Nanobody mutations against a DUF2007 domain-containing protein

The target is a DUF2007 domain-containing protein from Gammaproteobacteria.

Target sequence: MKLVYTHESKILVDSVRLLLEENGISTTLRNEFSSSAVGELSPIDTWPEVWVDEHSYLRATKVIDAMNSQIEERAWRCSGCGEENEATFEICWNCLKERVE

Starting nanobody, numbered sequentially along the chain: QVQLVESGGGSVQAGGSLRLSCAASGVTIILYNMGWFRQAPGKQREFVAAILAFYGNTYYADSVKGRFTITRDNAKNTMYLQMDSLKPEDTAVYYCNAQRRDVDGERYNYWGQGTQVTVSS

Predicted complex (target, then binder):
Amino acid sequence: MKLVYTHESKILVDSVRLLLEENGISTTLRNEFSSSAVGELSPIDTWPEVWVDEHSYLRATKVIDAMNSQIEERAWRCSGCGEENEATFEICWNCLKERVE
Amino acid sequence: QVQLVESGGGSVQAGGSLRLSCAASGVTIILYNMGWFRQAPGKQREFVAAILAFYGNTYYADSVKGRFTITRDNAKNTMYLQMDSLKPEDTAVYYCNAQRRDVDGERYNYWGQGTQVTVSS
């Protein structure tokens, strides 16, 4: 088993586990209750953790990198109408044209 | 099979409130950008509100800011739109939308069948 993802946000950790499972990668959660039960500073080693078997590690890393890239994307401009759209939207808010980039 | 089922539409007087629900199956909504769009008769479908995958950041069309609130319940796999201070111009069919891009770059865009909202003066 190798650690593939940890974050102070339980919602992100849960999202990563569900995303990996959707991609056929079995996961194990560790520390899933530490952050919700502690009212003090949250050192990294108390954060919820997603673990995978070693044979799945590289594939899991690729899935997580794609997720992180989507979260970090900038707003985009529709090629059909010029409207600015939020980074993760796949269709234009104004004209419903599919994103081309 | 992906299915998005809207409910909670109906008729209300101006100034009233409605709550729309979008129950999803075949998708896990925390992994999707979820949204509400609307289409009035003779008009193009327009954006209303969105709640993004993962963190759940929210966005609203200017025409509904301060009046509408989008939320999701990941345990029930259901998205909601609370609509307060309704105006006649909010009259439309409201559509649930789920969209994302997967790790391989494949795009997904799903629509519900819509629910009618009618706001009388």

All structures and outcomes here are computed predictions, and none has been checked by experiment.

Q: The binder's Leu31, in CDR1, packs against Ser15, Leu18 and Leu19 on a target helix. What does Leu31→Tyr do?

A: The design scores far below the starting nanobody, which remains the running best. No reliable binding pose emerges. A large aromatic ring probably cannot fit where leucine meets the helix.

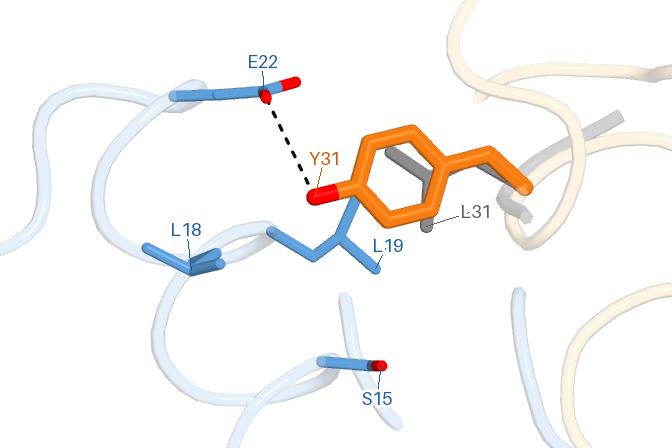
Leu31→Tyr near target Ser15, Leu18, Leu19 and Glu22, with the old side chain gray, the new one orange and target residues blue. Here and below, any dashes link polar atoms that lie close in one sampled model; the text counts only contacts that most of the models share.

Q: Asn33, in the binder's CDR1, packs on the target's loop residue Thr88 and hydrogen bonds to its side chain and backbone. How does Asn33→Gly fare?

A: It is predicted to stabilize the complex and becomes the running best. Gly33 only grazes Thr88 and Phe89, but binder residues Leu52, Gln99 and Asn109 gain packing on Glu86, Phe89 and Ile91, respectively. Removing the side chain may let the target loop settle more snugly, outweighing the lost hydrogen bonds.

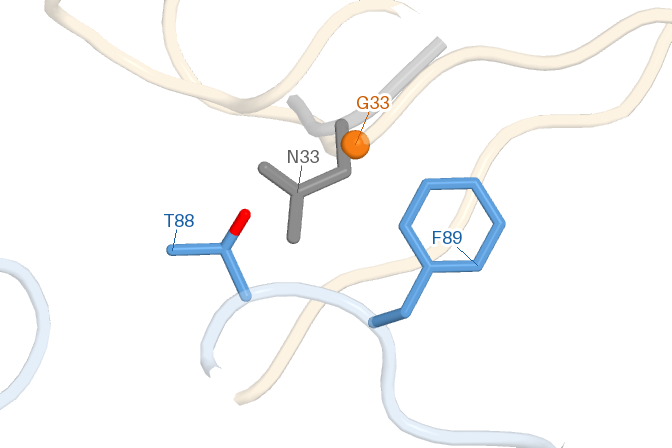
Asn33→Gly beside target Thr88 and Phe89.

Q: The binder's Phe54, in CDR2, rests on the target's Ser15, Met67, Ile71 and Thr88, while Gly33 has little contact. What follows from Gly33→Tyr with Phe54→Tyr?

A: The pair lands far below the running best. Tyr33 packs on Phe89, Tyr54 loses Thr88, and the binder's Asn109 loses Ile91. Crowding at 33 or a hydroxyl in the largely nonpolar site around 54 could be responsible.

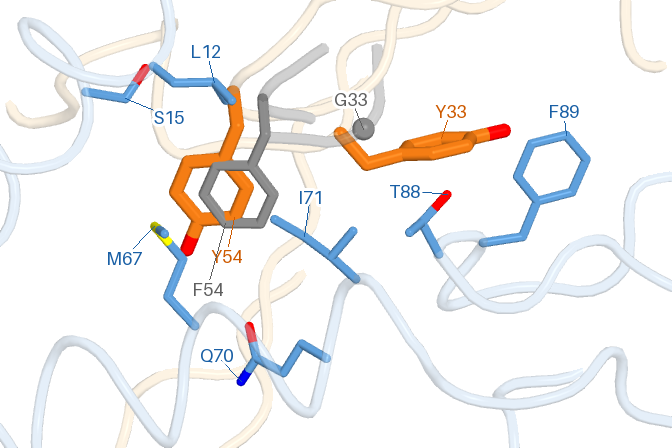
Phe54→Tyr and Gly33→Tyr with target Ser15, Met67, Ile71, Thr88 and Phe89.

Q: Gly35, in the binder's CDR1, makes only faint contact with the target's Phe89. What happens with Gly35→Lys?

A: The prediction is a less stable complex. Lys35 packs on Phe89, but the binder's Gln99 loses that contact, and Leu52 and Tyr59 lose Glu86 and Trp93. A long, charged side chain likely disturbs the fit around Phe89.

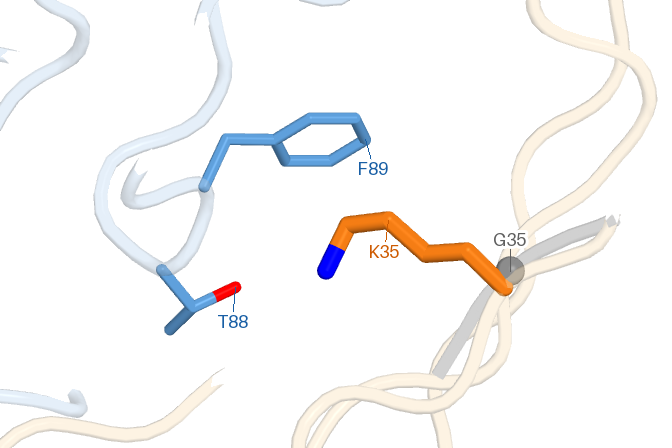
Gly35→Lys near target Thr88 and Phe89.

Q: The binder's Ala53, in CDR2, packs on the target's Thr88 and hydrogen bonds to it through the backbone. What is the effect of Ala53→Asp?

A: This design falls far below the running best, with no dependable pose. The spot may be too tight for a carboxylate, which is costly to bury without a partner.

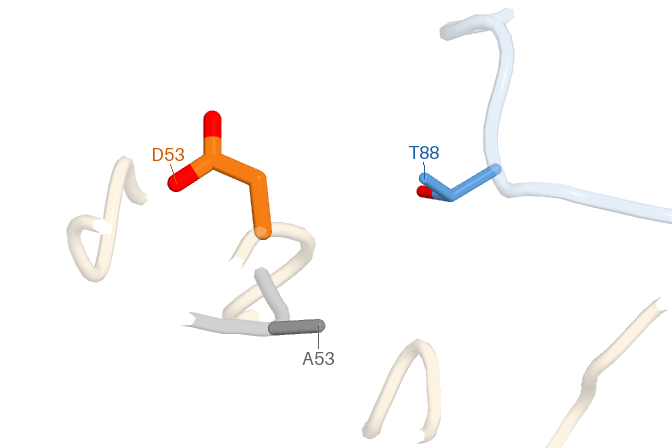
Ala53→Asp beside target Thr88.

Q: The binder's Leu31 touches the target's Ser15 and Leu19. Its CDR3 residue Arg101 forms salt bridges with Glu73 and Glu90 and a backbone hydrogen bond to Gln70. What about Leu31→Trp with Arg101→Asn?

A: Together they score far below the running best, and the binder cannot be placed with confidence. Tryptophan may be too bulky, as tyrosine seemed to be, but the loss of arginine's charge could also contribute.

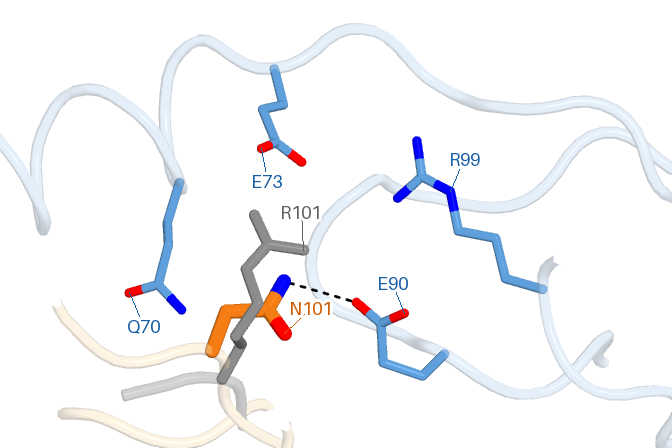
Arg101→Asn with target Gln70, Glu73, Glu90 and Arg99.

Q: Tyr55, in the binder's CDR2, packs on the target's Leu12 and Ile71, and Asp102 in CDR3 just brushes Gln70. How do Tyr55→Leu and Asp102→Asn perform?

A: The design scores above the running best and replaces it, so both mutations carry forward. Leu55 keeps only Leu12, and Asn102 still hardly meets Gln70, so the contacts do not explain the gain. Removing a negative charge may suit this acidic target, but neither mutation can be credited alone.

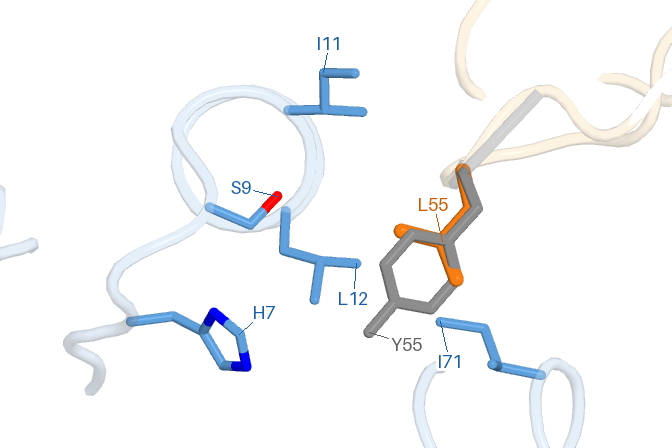
Tyr55→Leu near target His7, Ser9, Ile11, Leu12 and Ile71.

Q: The binder's Gln99, in CDR3, packs on the target's Phe89 and Ile91 and hydrogen bonds to the backbone of Glu90 and Ile91. Where does Gln99→Trp lead?

A: It is predicted to destabilize the complex. Trp99 packs on Phe89 and Glu90 and trades both hydrogen bonds for one to the Thr88 backbone. The binder's Leu52 and Tyr59 lose Glu86 and Trp93, suggesting that the large ring shifts the target loop.

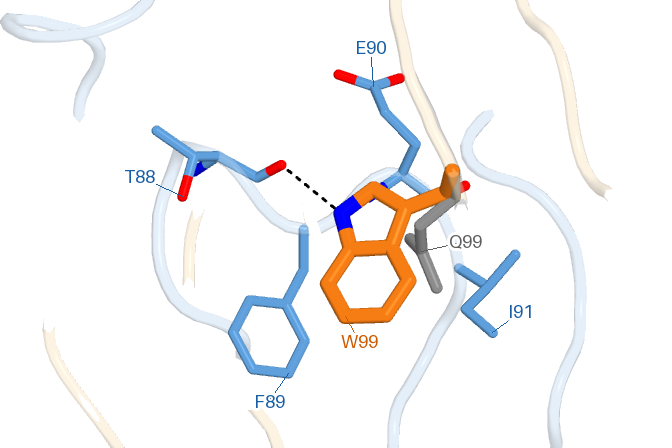
Gln99→Trp against target Thr88, Phe89, Glu90 and Ile91.

Q: Arg100, in the binder's CDR3, forms a salt bridge with the target's Glu22, while Gly35 lies close to Phe89. What comes of Gly35→Ser with Arg100→Leu?

A: The result sits far below the running best. Ser35 packs on Phe89, but Leu100 finds no lasting contact. The missing salt bridge is a plausible cause, although even a small side chain at 35 may interfere.

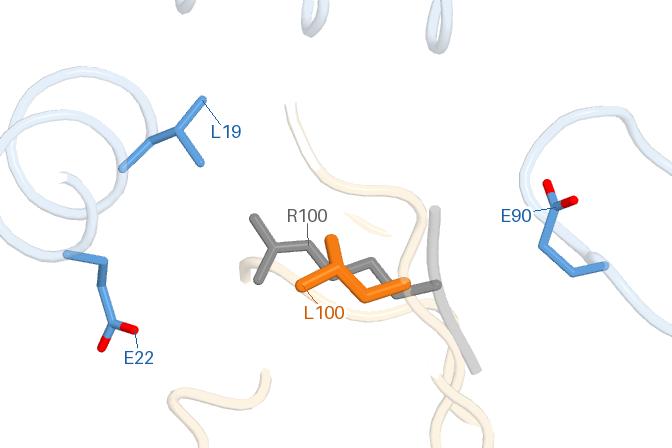
Arg100→Leu near target Leu19, Glu22 and Glu90.

Q: The binder's Gly33 lightly touches the target's Thr88 and Phe89. What does Gly33→Asn, a return to the starting residue, do now?

A: A large loss of stability is predicted. Asn33 restores both hydrogen bonds to Thr88 and packs on Thr88 and Phe89, so extra contacts need not make a better design. As with the earlier mutations here, the target loop appears to prefer free space at 33.

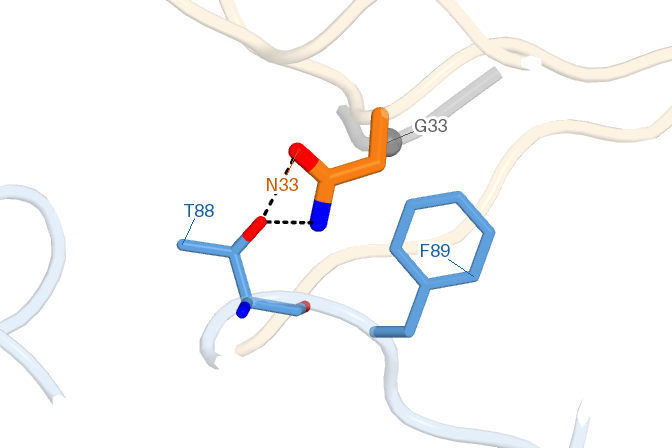
Gly33→Asn beside target Thr88 and Phe89.

Q: The binder's Phe54 now packs on the target's Met67, Ile71 and Thr88. How does Phe54→Ile compare?

A: It scores far below the running best. Ile54 touches Ser15, Met67 and Ile71 but misses Thr88, and the binder's Arg101 loses its bonds to Gln70 and Glu73. Hydrophobicity alone seems insufficient, and the flat phenyl ring probably bridges the target's helix and loop better.

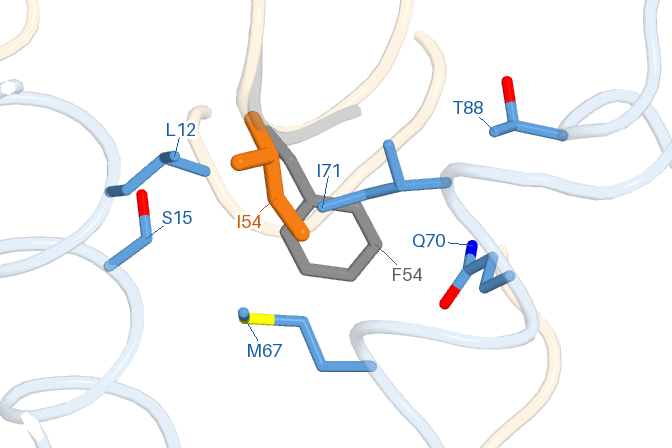
Phe54→Ile among target Leu12, Ser15, Met67, Gln70, Ile71 and Thr88.

Q: The binder's Asn102 is only marginally in contact with the target's Gln70. What is the outcome of Asn102→Gly?

A: The mutation is predicted to destabilize the complex. Gly102 is just as marginal, so the contacts offer no explanation. Glycine may make CDR3 too flexible.

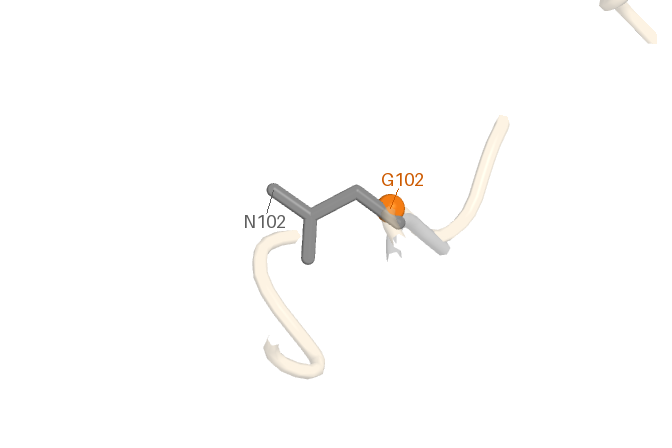
Asn102→Gly, with no target residue close enough to be drawn.

Q: Val103, in the binder's CDR3, lies against the target's helical Val63 and Ala66. What does Val103→Ala change?

A: The design drops below the running best. Ala103 scarcely reaches either residue, so valine's two extra carbons likely provide useful hydrophobic packing.

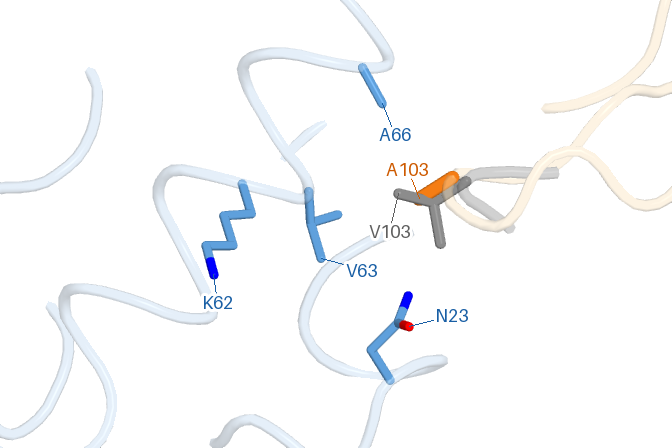
Val103→Ala near target Asn23, Lys62, Val63 and Ala66.

Q: Asn97, at the base of the binder's CDR3, skims the target's Phe89 and Ile91. What happens with Asn97→Lys?

A: The complex is predicted to lose stability. Lys97 packs on Ile91, but the binder's Gln99 loses Ile91 and Trp111 loses Leu96. As at position 35, lysine seems to displace its neighbours while bringing charge into a hydrophobic patch.

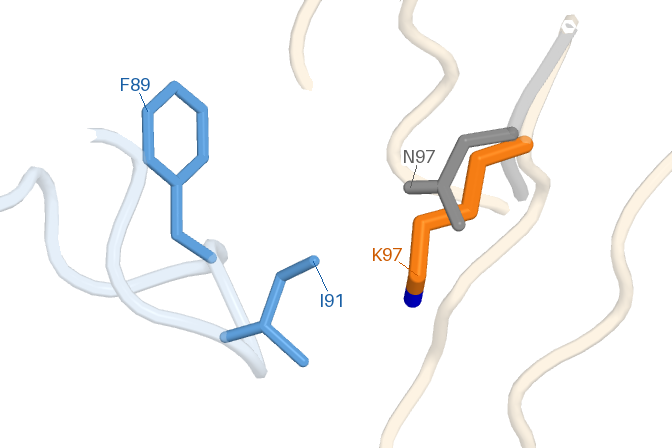
Asn97→Lys near target Phe89 and Ile91.

Q: The binder's Tyr59, in CDR2, packs on the target's Glu86 and Trp93, and Arg101 pairs with Glu73 and Glu90. How do Tyr59→Phe and Arg101→Ala fare?

A: They score below the running best. Phe59 keeps both packing contacts. Ala101 retains the backbone bond to Gln70 and packing on Glu90, but has no salt bridges. Their loss is the likelier cause, though the missing tyrosine hydroxyl could matter too.

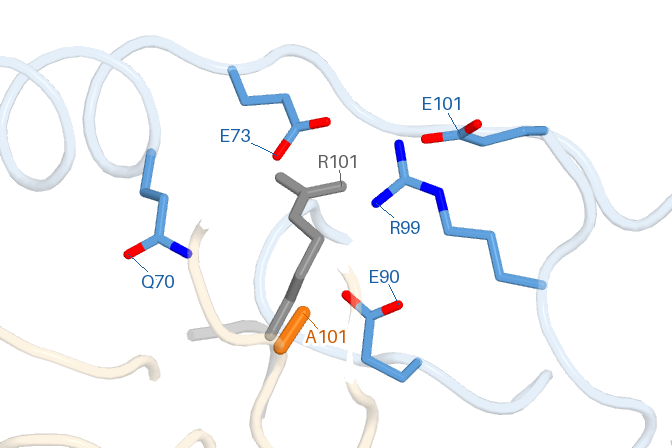
Arg101→Ala with target Gln70, Glu73, Glu90, Arg99 and Glu101.

Q: The binder's Gln99 packs on the target's Phe89 and Ile91 and bonds to the backbone of Glu90 and Ile91. What is the effect of Gln99→Asn?

A: It is predicted to stabilize the complex greatly and becomes the running best. Asn99 keeps the packing and the Glu90 bond. Further along CDR3, Arg101 now packs on the target's Gln70, the Asn102 backbone bonds to Gln70, and Val103 reaches Leu19. The shorter amide probably lets CDR3 sit closer, consistent with the poor showing of bulky tryptophan.

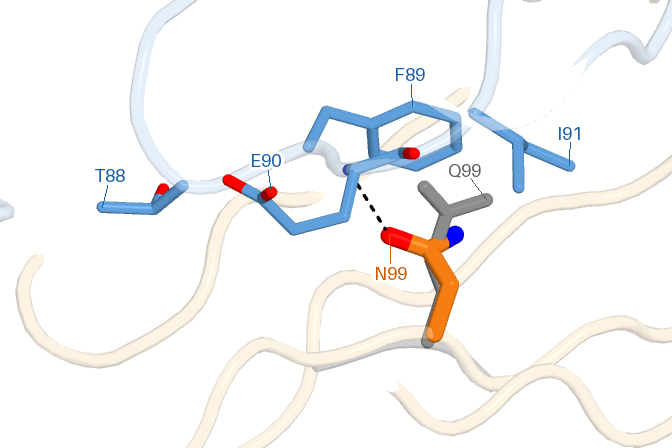
Gln99→Asn against target Thr88, Phe89, Glu90 and Ile91.

Q: The binder's Phe54 contacts the target's Met67, Ile71 and Thr88, and Arg100 pairs with Glu22. What results from Phe54→Glu with Arg100→Trp?

A: The design scores far below the running best and yields no trustworthy pose. It puts a charge into a hydrophobic site and removes a salt bridge, and either could account for the result.

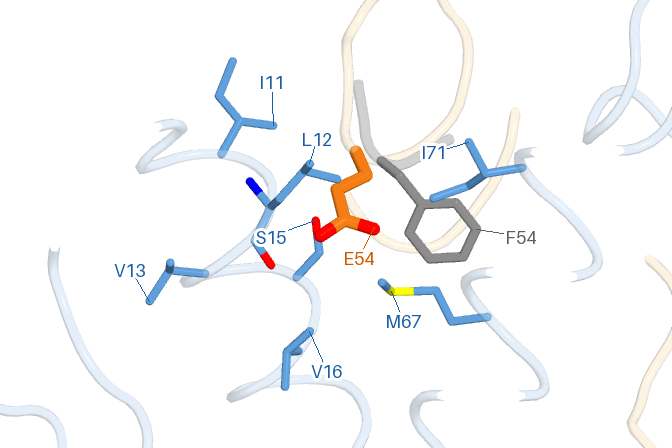
Phe54→Glu laid onto the earlier design's pose, near target Leu12, Ser15, Val16, Met67 and Ile71.

Q: The binder's Gly35 sits near the target's Phe89, and Arg100 holds its salt bridge with Glu22. What do Gly35→Leu and Arg100→Leu do?

A: Strong destabilization is predicted. Leu35 packs on Phe89 while the binder's Phe37 and Asn99 lose it, and Leu100 only brushes Glu90. Crowding and the lost salt bridge may both count, but their effects cannot be separated.

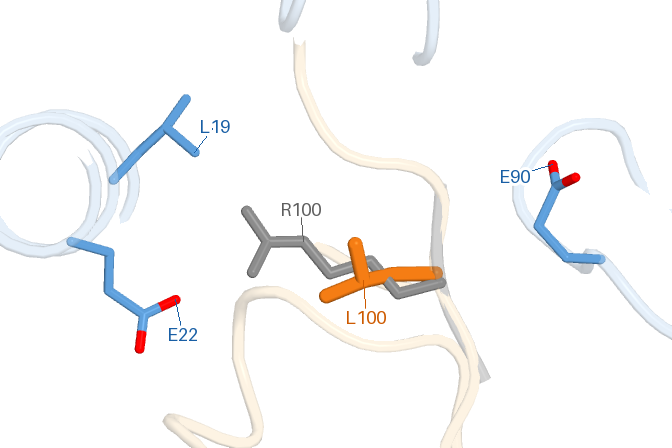
Arg100→Leu with target Leu19, Glu22 and Glu90.

The overall best design carries Asn33→Gly, Tyr55→Leu, Gln99→Asn and Asp102→Asn. It scores far above the start, with a confidently predicted interface.

Final sequence: QVQLVESGGGSVQAGGSLRLSCAASGVTIILYGMGWFRQAPGKQREFVAAILAFLGNTYYADSVKGRFTITRDNAKNTMYLQMDSLKPEDTAVYYCNANRRNVDGERYNYWGQGTQVTVSS

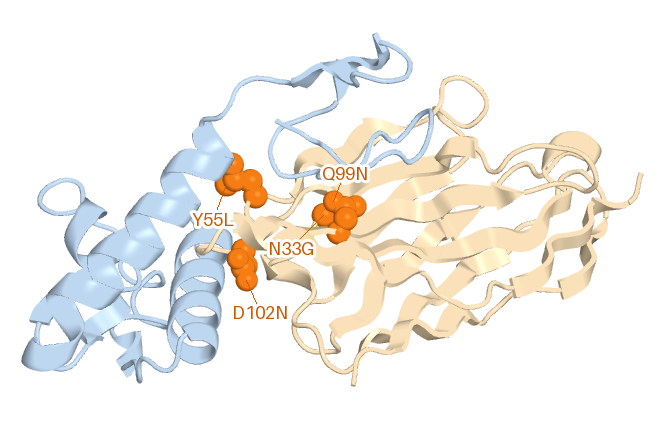
The final complex, with the target pale blue, the binder pale orange and side chains that differ from the start as orange spheres.

Against the target's helices, the predictions favor well-fitted hydrophobic side chains: binder Leu31 on Leu19, Phe54 on Met67 and Ile71, and Val103 on Leu19 and Ala66. Leu55 on Leu12 and neutral Asn102 at Gln70 are favored as a pair.

Along the target's loop from Glu86 to Leu96, they favor room, with glycine at binder positions 33 and 35, alanine at 53 and short amides at 97 and 99. The binder's Phe37, Phe47, Leu52, Tyr59 and Trp111 supply the surrounding packing. They also favor keeping Arg100 opposite the target's Glu22 and Arg101 opposite Glu73 and Glu90, although neither arginine is mutated alone.

The predictions argue against large rings at binder positions 31 and 99, added bulk at 33, charge at 35, 53 or 97, replacing Phe54, and trimming Asn102 or Val103. A new contact is best judged by what it does to the packing of its neighbours.